# Reading a nanobody's interface with an NPCBM/NEW2 domain

The binder covers a largely hydrophobic surface of strands and loops on an NPCBM/NEW2 domain-containing protein from an unclassified Paenibacillus. Every structure here, and every gain, loss or tie, is computed rather than measured.

Target: MENGIKVVLPLFNTEQRTAIKSGSIEYNLEGKYTKLTGSVGIDDKTKNSNALGTLKIIGDGKELTVLGNLKGGDLPKNIDIDITNISKLQISFTRDDNGELIIDLVDAKLY

Starting nanobody: DVQLVESGGGSVQAGGSLRLSCAASGRIDSDTWFAWFRQAPGKEREFVVAIHRSSGLISYADSVKGRFTISVDNAKDTVYLQMNSLKPEDTAVYYCAAIVLRSSGRGYKYYWGLGTQVTVSS

In silico complex, binder last:
């Protein structure tokens, strides 16, 4: 039997992501969770942007997932990441200099 | 529909401490996050710290880790921010927020307090 959803996880620095090349948020998981799920995409506000983005999921300093070359018009990409024993989770996003690009992680959940 | 009232702001010297409170009322479910944000003059509002109401999961901005502690009294729906080792760059209006998953299941609604001023002098 799969563990149920324990926490729905917002990205708190959304406004900082809209105008800047990079940002990140850190969560103290304390090893209490086993899975992170969600859907990664480009916000409709910047769907016509020429910029390319990268979203990284980092656990205890180690890159667990890297989604590169994110661009407007892409279909959303689902993530399902094993975070067992991870104490600190970092969600990092960057973009290049070719315009605004808003990278969304929607329906993020910890199990 | 959440109402938030902050208190506890004031002036302190660098190295000092302050404790902020935020009384929350209205419809507050177990999946709500309580957070503190701050805004210094001429800057964008920035995230400081958040706590998930039911699980106690905490997120901190790097600039305040080890110095600030968030907690919640669920019986009173009151959120606290203990600020230690204060620096002049912590000077800002501090806003309490409640962050609630929209009924559609997609996206979040932010409810904001009016803010409380914190001033840290050298």
């Amino acid at each position: 039997m799969e563990n149920g959803i324990k926490v729905v996880l917002p990205l708190f620095n959304t406004e900082q992501r809209t105008a800047i090349k990079s940002g990140s948020i850190e969560y103290n998981l304390e090893g209490k969770y086993t899975k992170l799920t969600g859907s990664v995409g480009i916000d409709d506000k910047t769907k016509n942007s020429n910029a390319l983005g990268t979203l990284k999921i980092i656990g205890d300093g180690k890159e667990l997932t890297v989604l590169g070359n994110l661009k407007g018009g892409d279909l959303p990409k689902n993530i399902d990441i094993d975070i067992t024993n991870i104490s600190k989770l970092q969600i990092s996003f960057t973009r290049d200099d070719n315009g605004e690009l808003i990278i969304d992680l929607v329906d993020a959940k910890l199990y | 529909d959440v109402q938030l009232v902050e208190s506890g702001g004031g002036s302190v010297q660098a190295g000092g401490s302050l404790r902020l409170s935020c009384a929350a009322s209205g419809r507050i479910d177990s999946d709500t996050w309580f957070a503190w944000f701050r805004q210094a003059p001429g800057k964008e509002r920035e995230f400081v710290v958040a706590i998930h109401r039911s699980s106690g999961l905490i997120s901190y901005a790097d600039s305040v880790k080890g110095r600030f502690t968030i907690s919640v009294d669920n019986a009173k729906d009151t959120v606290y921010l203990q600020m230690n080792s204060l620096k002049p760059e912590d000077t800002a209006v501090y806003y309490c927020a409640a962050i609630v998953l929209r009924s559609s299941g997609r996206g979040y609604k932010y409810y904001w307090g009016l803010g409380t001023q914190v001033t840290v002098s050298s």

Numbering runs sequentially along each chain, not by an antibody scheme. Mutations are always in the binder. Each design is built on and compared with the reference, the best design so far.

## Ser55→Met + Leu57→Phe + Tyr110→Glu

Problem: In CDR2, Leu57 packs against target Val7 and Leu29, while Ser55 grazes target Val7 and Tyr33. CDR3's Tyr110 brushes target Phe12. Do these mutations raise, lower or preserve predicted binding?

Solution: They lower it sharply. No reliable pose emerges; crowding by the larger CDR2 side chains is one possibility.

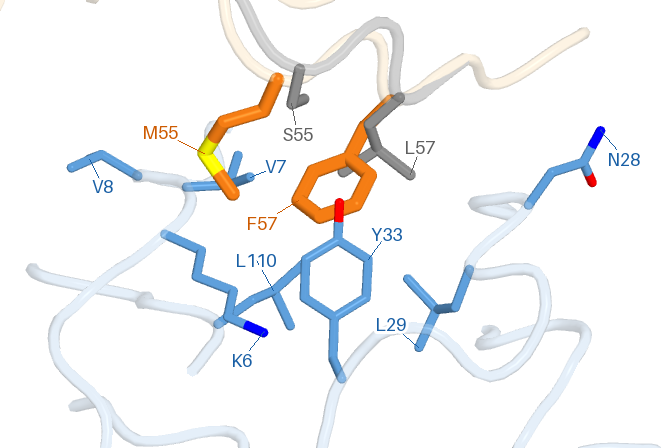
Leu57→Phe and Ser55→Met, overlaid on the earlier pose near target Val7, Leu29 and Tyr33, with old side chains gray, new ones orange and target residues blue. Each close-up shows one of several predicted models, with close polar atoms joined by dashes; the text goes by what most predictions agree on, which may be fewer bonds.

## Leu101→Phe + Tyr110→Asn

Problem: CDR3's Leu101 rests on target Val8, and Tyr110 skims target Phe12. Would this variant lose grip?

Solution: Yes, its predicted grip loosens. Phe101 additionally reaches target Leu9 and Pro10, but Asn110 makes no lasting contact and binder Trp33 leaves target Phe12. Uncovering that ring may outweigh the gain.

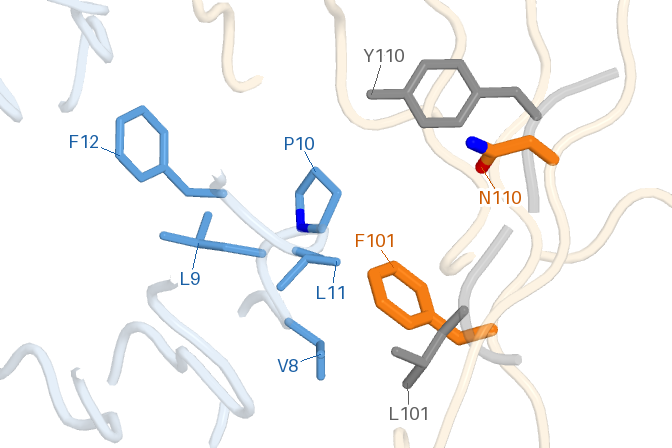
Leu101→Phe and Tyr110→Asn beside target Val8, Pro10 and Phe12.

## Leu57→Met + Ile58→Arg + Gly105→Asp

Problem: Leu57 contacts target Val7 and Leu29, Ile58 hydrogen-bonds backbone to backbone with target Asn28, and CDR3's Gly105 grazes target Asp107. Do these mutations make a better binder?

Solution: No, it is predicted to be about the same. Flexible Met57 adds target Tyr27, Tyr33 and Leu110, Arg58 keeps the backbone bond, and Asp105 has no stable partner. Binder Arg106 now nears target Lys109, and repulsion may offset the extra packing.

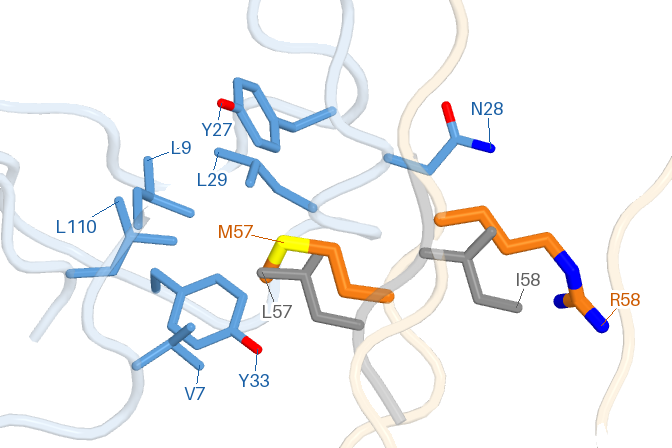
Leu57→Met and Ile58→Arg near target Val7, Tyr27, Asn28 and Leu29.

## Asp31→Arg + His52→Ser + Gly105→Arg

Problem: CDR1's Asp31 has no regular partner, CDR2's His52 leans on target Val7, and Gly105 brushes target Asp107. How does this design compare with the reference?

Solution: It probably underperforms badly, yielding no trustworthy pose. Losing the histidine's packing could contribute, as could the added positive charge.

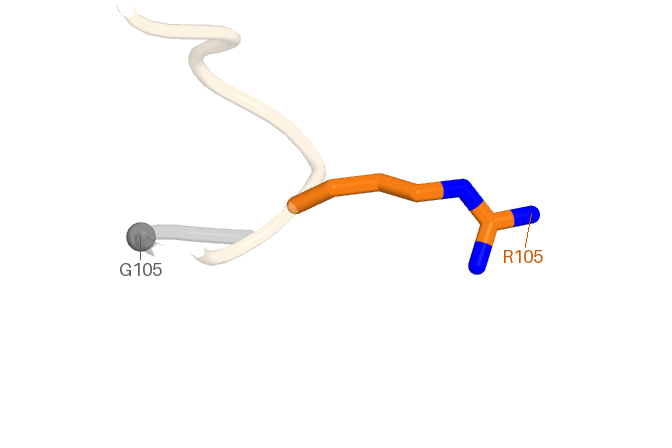
Gly105→Arg overlaid on the earlier pose, with no target residue close enough to draw.

## Leu57→Phe + Arg106→Ser

Problem: Leu57 sits against target Val7 and Leu29, and CDR3's Arg106 just reaches target Asp107. Would you expect this pair to destabilise the complex?

Solution: Yes, it is likely severely destabilised, with no dependable pose. Both Phe57 designs fare this way, suggesting that a rigid ring fits poorly, though neither isolates it.

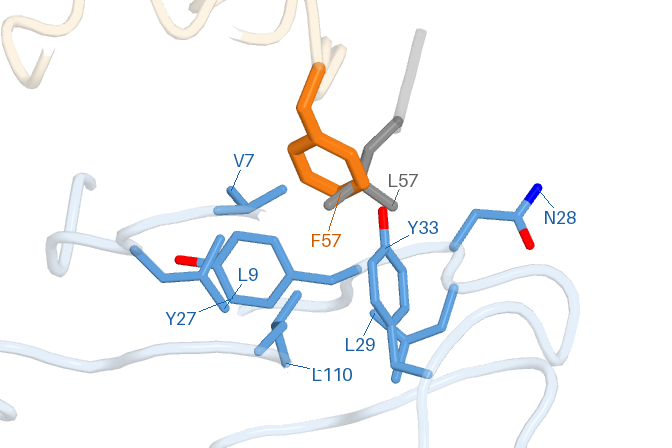
Leu57→Phe among target Val7, Tyr27, Leu29 and Tyr33.

## Trp33→Phe + Tyr108→Leu

Problem: CDR1's Trp33 packs against target Val7, Leu9, Pro10, Phe12 and Tyr27 and hydrogen-bonds to the Val8 backbone. CDR3's Tyr108 covers target Val8 and Pro10. Is this pair bad news for binding?

Solution: Yes, predicted binding suffers greatly, and the pose is uncertain. Both replacements are smaller, and phenylalanine lacks tryptophan's hydrogen-bonding NH, so hydrophobicity alone seems insufficient.

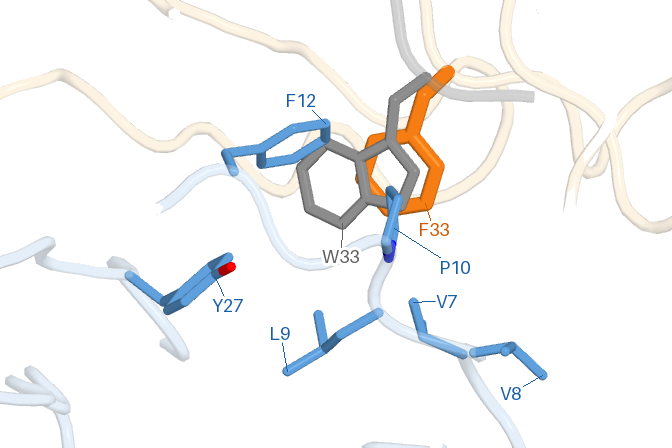
Trp33→Phe facing target Val8, Pro10, Phe12 and Tyr27.

## Ile58→Lys + Lys109→Glu

Problem: Ile58 pairs its backbone with that of target Asn28, while CDR3's Lys109 has no persistent contact. Do these mutations raise, lower or preserve predicted binding?

Solution: They raise it, and this design becomes the reference. Lys58 keeps the backbone bond and Glu109 still has no partner, so these contacts leave the gain unexplained.

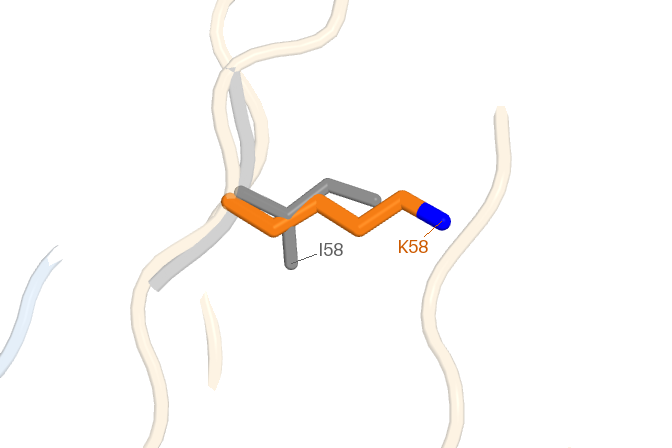
Ile58→Lys, with no target residue near enough to show.

## Trp33→Tyr + Ala50→Phe + Ser59→Lys

Problem: Trp33 spans the hydrophobic patch. In CDR2, Ala50 meets target Phe12, while Ser59 touches target Phe12 and Tyr27 and bonds to the Glu26 backbone. Would this variant lose grip?

Solution: Yes, its predicted grip loosens greatly, in a different pose. Tyr33 bonds to the target's Lys6 and Val8 backbone but packs only on Val8. Phe50 grazes target Tyr27, and Lys59 keeps its bond while moving onto target Ile25. None holds target Phe12, perhaps because the added bulk crowds it out.

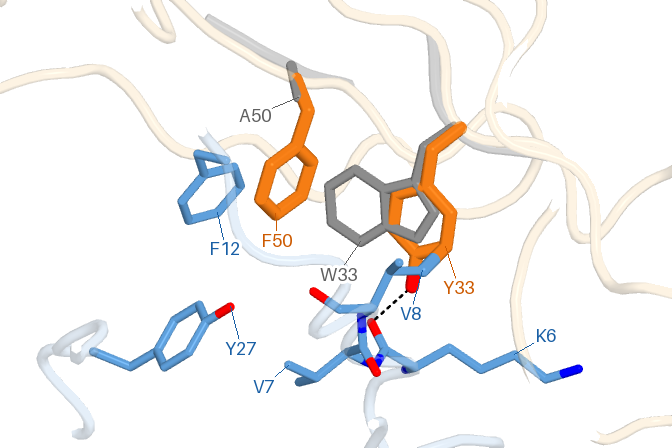
Trp33→Tyr and Ala50→Phe near target Val8, Phe12 and Tyr27, with the old binder overlaid on the new pose.

## Ser59→Thr + Gly105→Asp

Problem: Ser59 lies against target Phe12 and Tyr27 and bonds to the Glu26 backbone; Gly105 skims target Asp107. Does this pair make a better binder?

Solution: No, a worse one is predicted. Thr59 keeps those contacts and adds target Ile25, while Asp105 finds no partner. Binder Tyr60 loses its backbone bond to target Glu26, so the extra methyl may disturb the strand pairing.

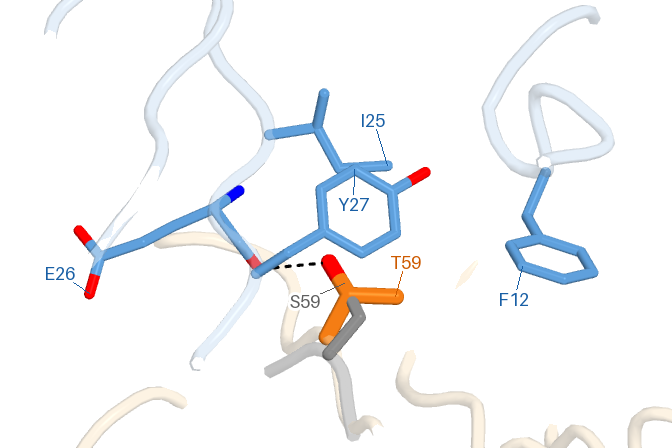
Ser59→Thr beside target Phe12, Ile25, Glu26 and Tyr27.

## Ala50→Thr + Ser59→Met

Problem: Ala50 and Ser59 both touch target Phe12, and Ser59 also engages target Tyr27 and Glu26. How does this design compare with the reference?

Solution: It probably falls far short, with no credible pose. Space around target Phe12 appears too tight for the larger pair.

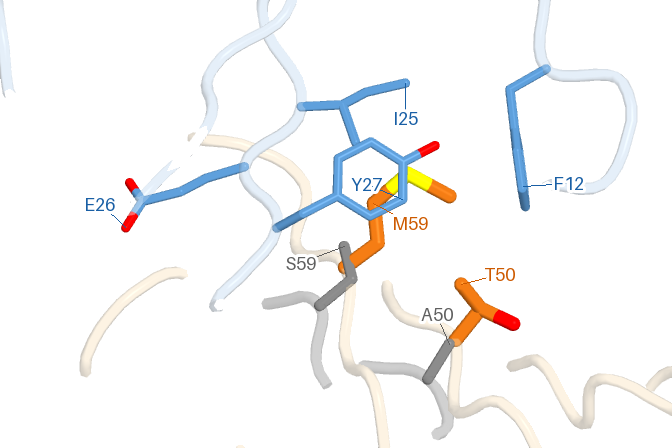
Ser59→Met and Ala50→Thr around target Phe12, Glu26 and Tyr27.

## Leu57→Ser + Ser59→Thr + Tyr108→Glu

Problem: Leu57 contacts target Val7, Asn28 and Leu29; Ser59, target Phe12, Glu26 and Tyr27; and Tyr108, target Val8 and Pro10. Would you expect these mutations to destabilise the complex?

Solution: Yes, it is likely heavily destabilised, and no convincing pose forms. Polar serine and charged glutamate probably cover the nonpolar surface poorly.

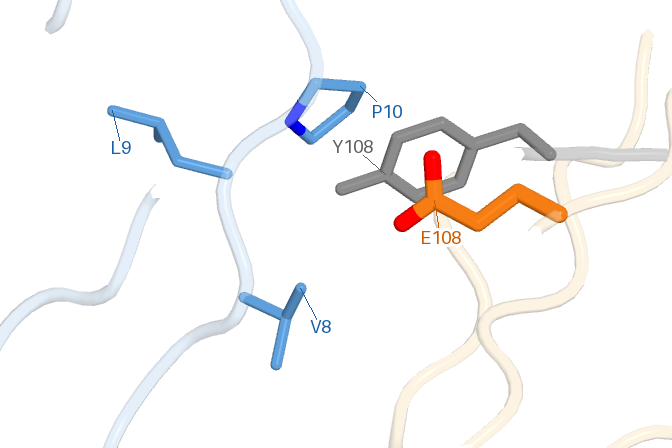
Tyr108→Glu overlaid on the earlier pose by target Val8, Leu9 and Pro10.

## Ser55→Phe + Tyr108→Arg

Problem: Ser55 brushes target Val7 and Tyr33, and Tyr108 lies over target Val8 and Pro10. Is this pair bad news for binding?

Solution: Yes, predicted binding suffers. Phe55 packs against target Val7, but binder His52 loses that contact, and Arg108 holds only target Pro10. Arginine may be a poor substitute for a ring here.

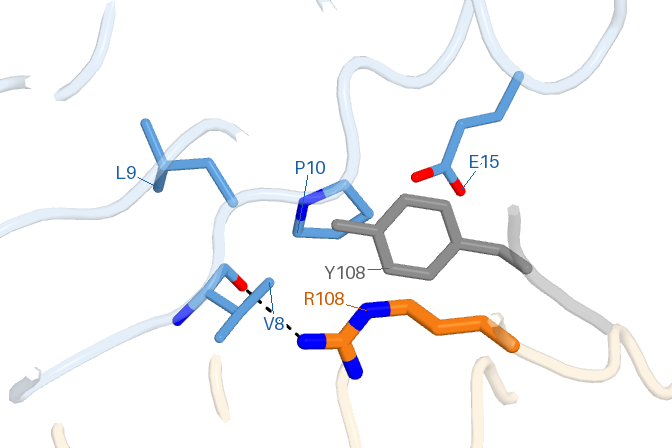
Tyr108→Arg near target Val8, Pro10 and Glu15.

## Ala50→Asp + Ser55→Ala + Leu57→Arg

Problem: Ala50 touches target Phe12, Ser55 grazes target Val7 and Tyr33, and Leu57 meets target Val7, Asn28 and Leu29. Do these mutations raise, lower or preserve predicted binding?

Solution: They lower it steeply, leaving no reliable pose. Burying charges against hydrophobic side chains is a plausible cause.

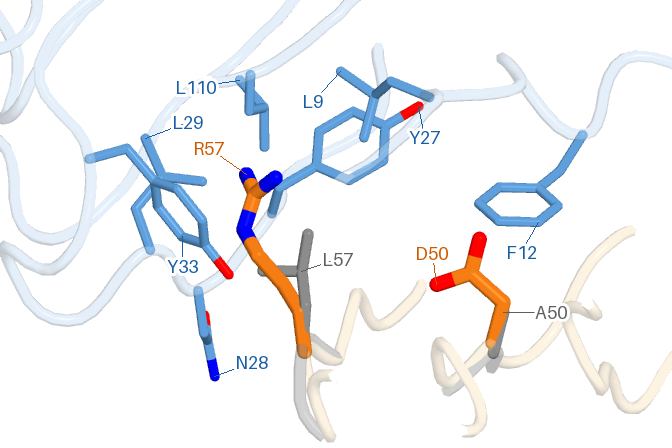
Leu57→Arg and Ala50→Asp overlaid on the earlier pose near target Phe12, Tyr27 and Leu29.

## His52→Gln + Lys58→Pro

Problem: His52 rests on target Val7, and Lys58 shares a backbone bond with target Asn28. Would this variant lose grip?

Solution: Yes, its predicted grip loosens drastically, with no clear pose. Proline has no backbone NH and may disrupt strand pairing, though losing the histidine ring could also matter.

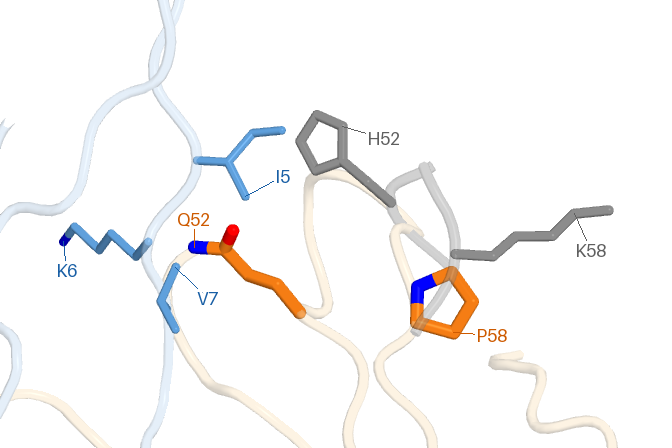
Lys58→Pro and His52→Gln, with target Ile5, Lys6 and Val7.

## Gly105→Gln + Arg106→Tyr + Tyr108→Phe

Problem: Gly105 and Arg106 both skim target Asp107, while Tyr108 covers target Val8 and Pro10. Do these mutations make a better binder?

Solution: Yes, a better one is predicted, and it becomes the reference. Gln105 has no lasting contact, Tyr106 still grazes target Asp107, and Phe108 adds target Leu9. A ring without a hydroxyl may suit this nonpolar stretch, but its contribution is not isolated.

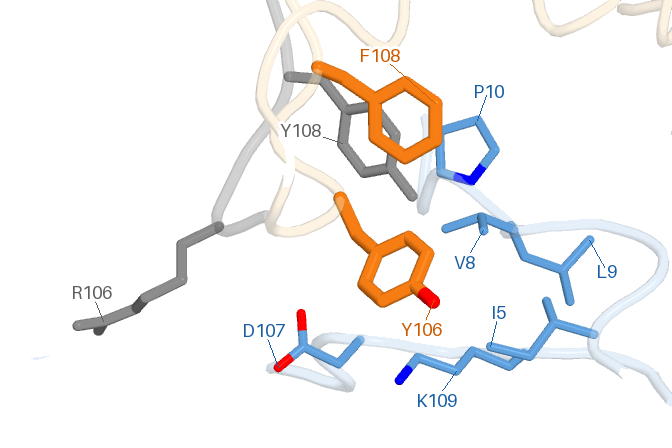
Tyr108→Phe and Arg106→Tyr near target Val8, Leu9, Pro10 and Asp107.

## Leu57→Ile + Gln105→Gly

Problem: Leu57 contacts target Val7 and Leu29, and Gln105 has no steady partner. How does this design compare with the reference?

Solution: It probably outperforms the reference and takes its place. Ile57 adds target Tyr27 and Tyr33. The restored Gly105 brushes target Asp107, against which binder Tyr106 now packs. Isoleucine's branching may fit better, or glycine may let CDR3 settle.

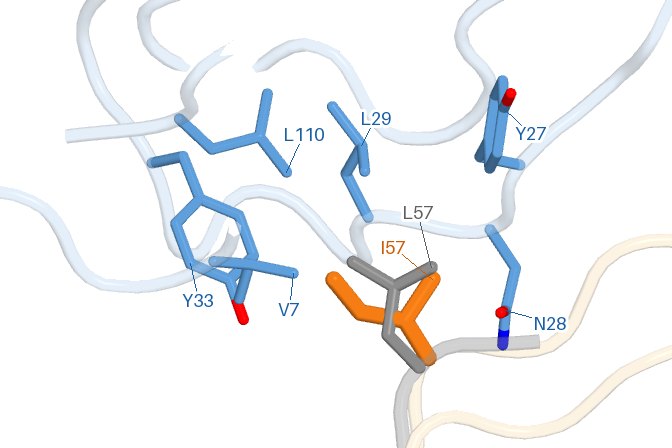
Leu57→Ile among target Val7, Tyr27, Leu29 and Tyr33.

## Lys58→Arg + Tyr110→Asn

Problem: Lys58 hydrogen-bonds through its backbone to target Asn28, and Tyr110 now bonds to the backbone of target Phe12. Would you expect this pair to destabilise the complex?

Solution: Yes, it is likely destabilised. Arg58 preserves the bonding, whereas Asn110 loses contact. Asparagine's shorter reach is the likelier cause, consistent with the earlier Asn110 design.

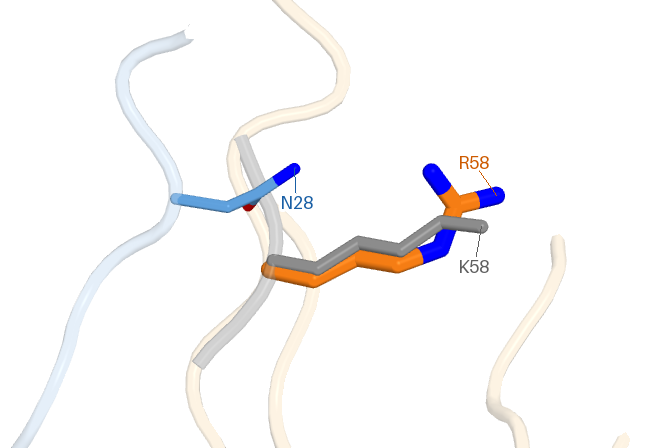
Lys58→Arg beside target Asn28.

## Trp33→Ser + Tyr110→Phe

Problem: Trp33 covers the hydrophobic patch and bonds to the backbone of target Val8; Tyr110 bonds to that of target Phe12. Is this pair bad news for binding?

Solution: Yes, predicted binding suffers heavily, and the pose shifts. Ser33 only grazes target Pro10, Phe110 packs on target Phe12 without the bond, and binder Ile57 and Ser59 lose contacts. Removing the large indole probably hollows out the interface.

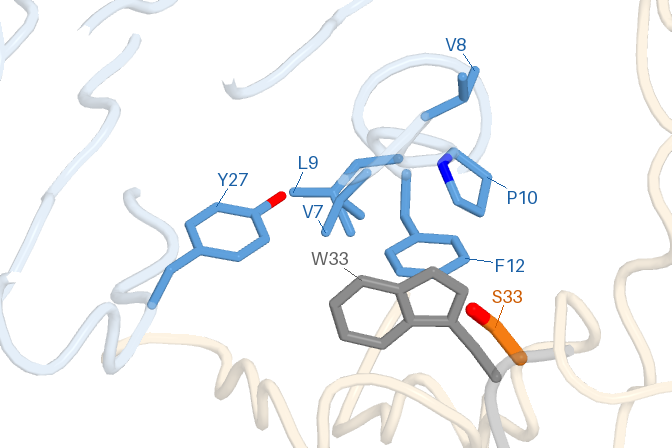
Trp33→Ser facing target Val8, Pro10, Phe12 and Tyr27.

## Trp33→Met + Leu101→Phe

Problem: Trp33 reaches from target Val7 to Phe12 and Tyr27, and Leu101 rests on target Val8. Do these mutations raise, lower or preserve predicted binding?

Solution: They lower it greatly, and the binder shifts. Met33 touches only target Val8, Leu9 and Pro10, while Phe101 adds target Val106 and Asp107. Salt bridges form elsewhere, but binder Ala50 and Ser59 leave target Phe12. Methionine seems unable to replace the broad indole.

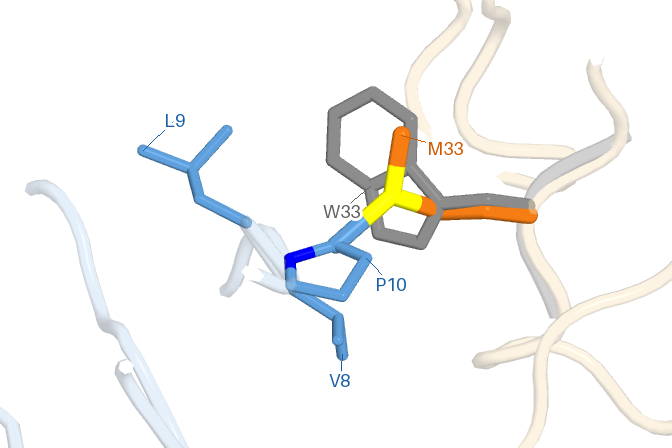
Trp33→Met near target Val8, Leu9 and Pro10, with the old binder overlaid on the new pose.

## What this target wants

The best design carries Leu57→Ile + Ile58→Lys + Arg106→Tyr + Tyr108→Phe + Lys109→Glu. It is predicted to bind far better than the starting nanobody, with a confidently modelled interface.

Final nanobody: DVQLVESGGGSVQAGGSLRLSCAASGRIDSDTWFAWFRQAPGKEREFVVAIHRSSGIKSYADSVKGRFTISVDNAKDTVYLQMNSLKPEDTAVYYCAAIVLRSSGYGFEYYWGLGTQVTVSS

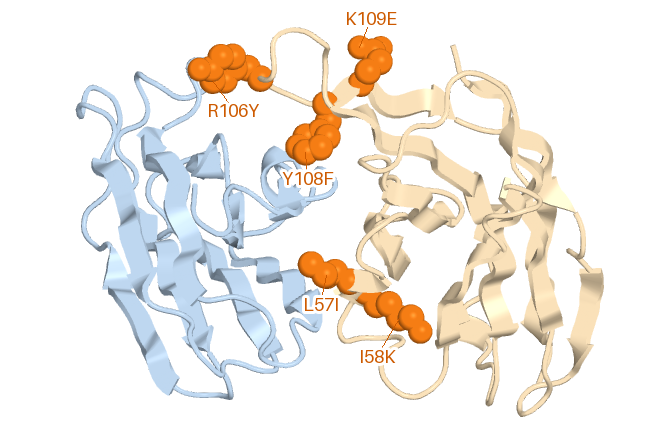
The final complex, with the target pale blue, the binder pale orange and side chains that differ from the start as orange spheres.

The predictions favor close hydrophobic coverage of the target's Val7–Phe12 stretch and Tyr27. Binder Trp33 is central, supplying both breadth and a hydrogen bond. Target Phe12 is surrounded by binder Phe37, Phe47 and Ile99, along with Ala50 and Ser59, which appear best kept small. Binder His52 and Leu101 cover target Val7 and Val8.

They also favor an aliphatic side chain at binder position 57, isoleucine in the best design, and an aromatic ring at 108. At the edges, binder Tyr106 packs on target Asp107, Tyr110 bonds to the target backbone, and Lys65 forms a salt bridge with target Glu26. Binder position 58 accepts several side chains while keeping its backbone paired with target Asn28.

The predictions disfavor replacing binder Trp33, His52 or Tyr110, enlarging 50 or 59, placing a ring at 57 or proline at 58, and putting charge on the hydrophobic patch. Because every design combines mutations, these preferences for individual positions remain inferences.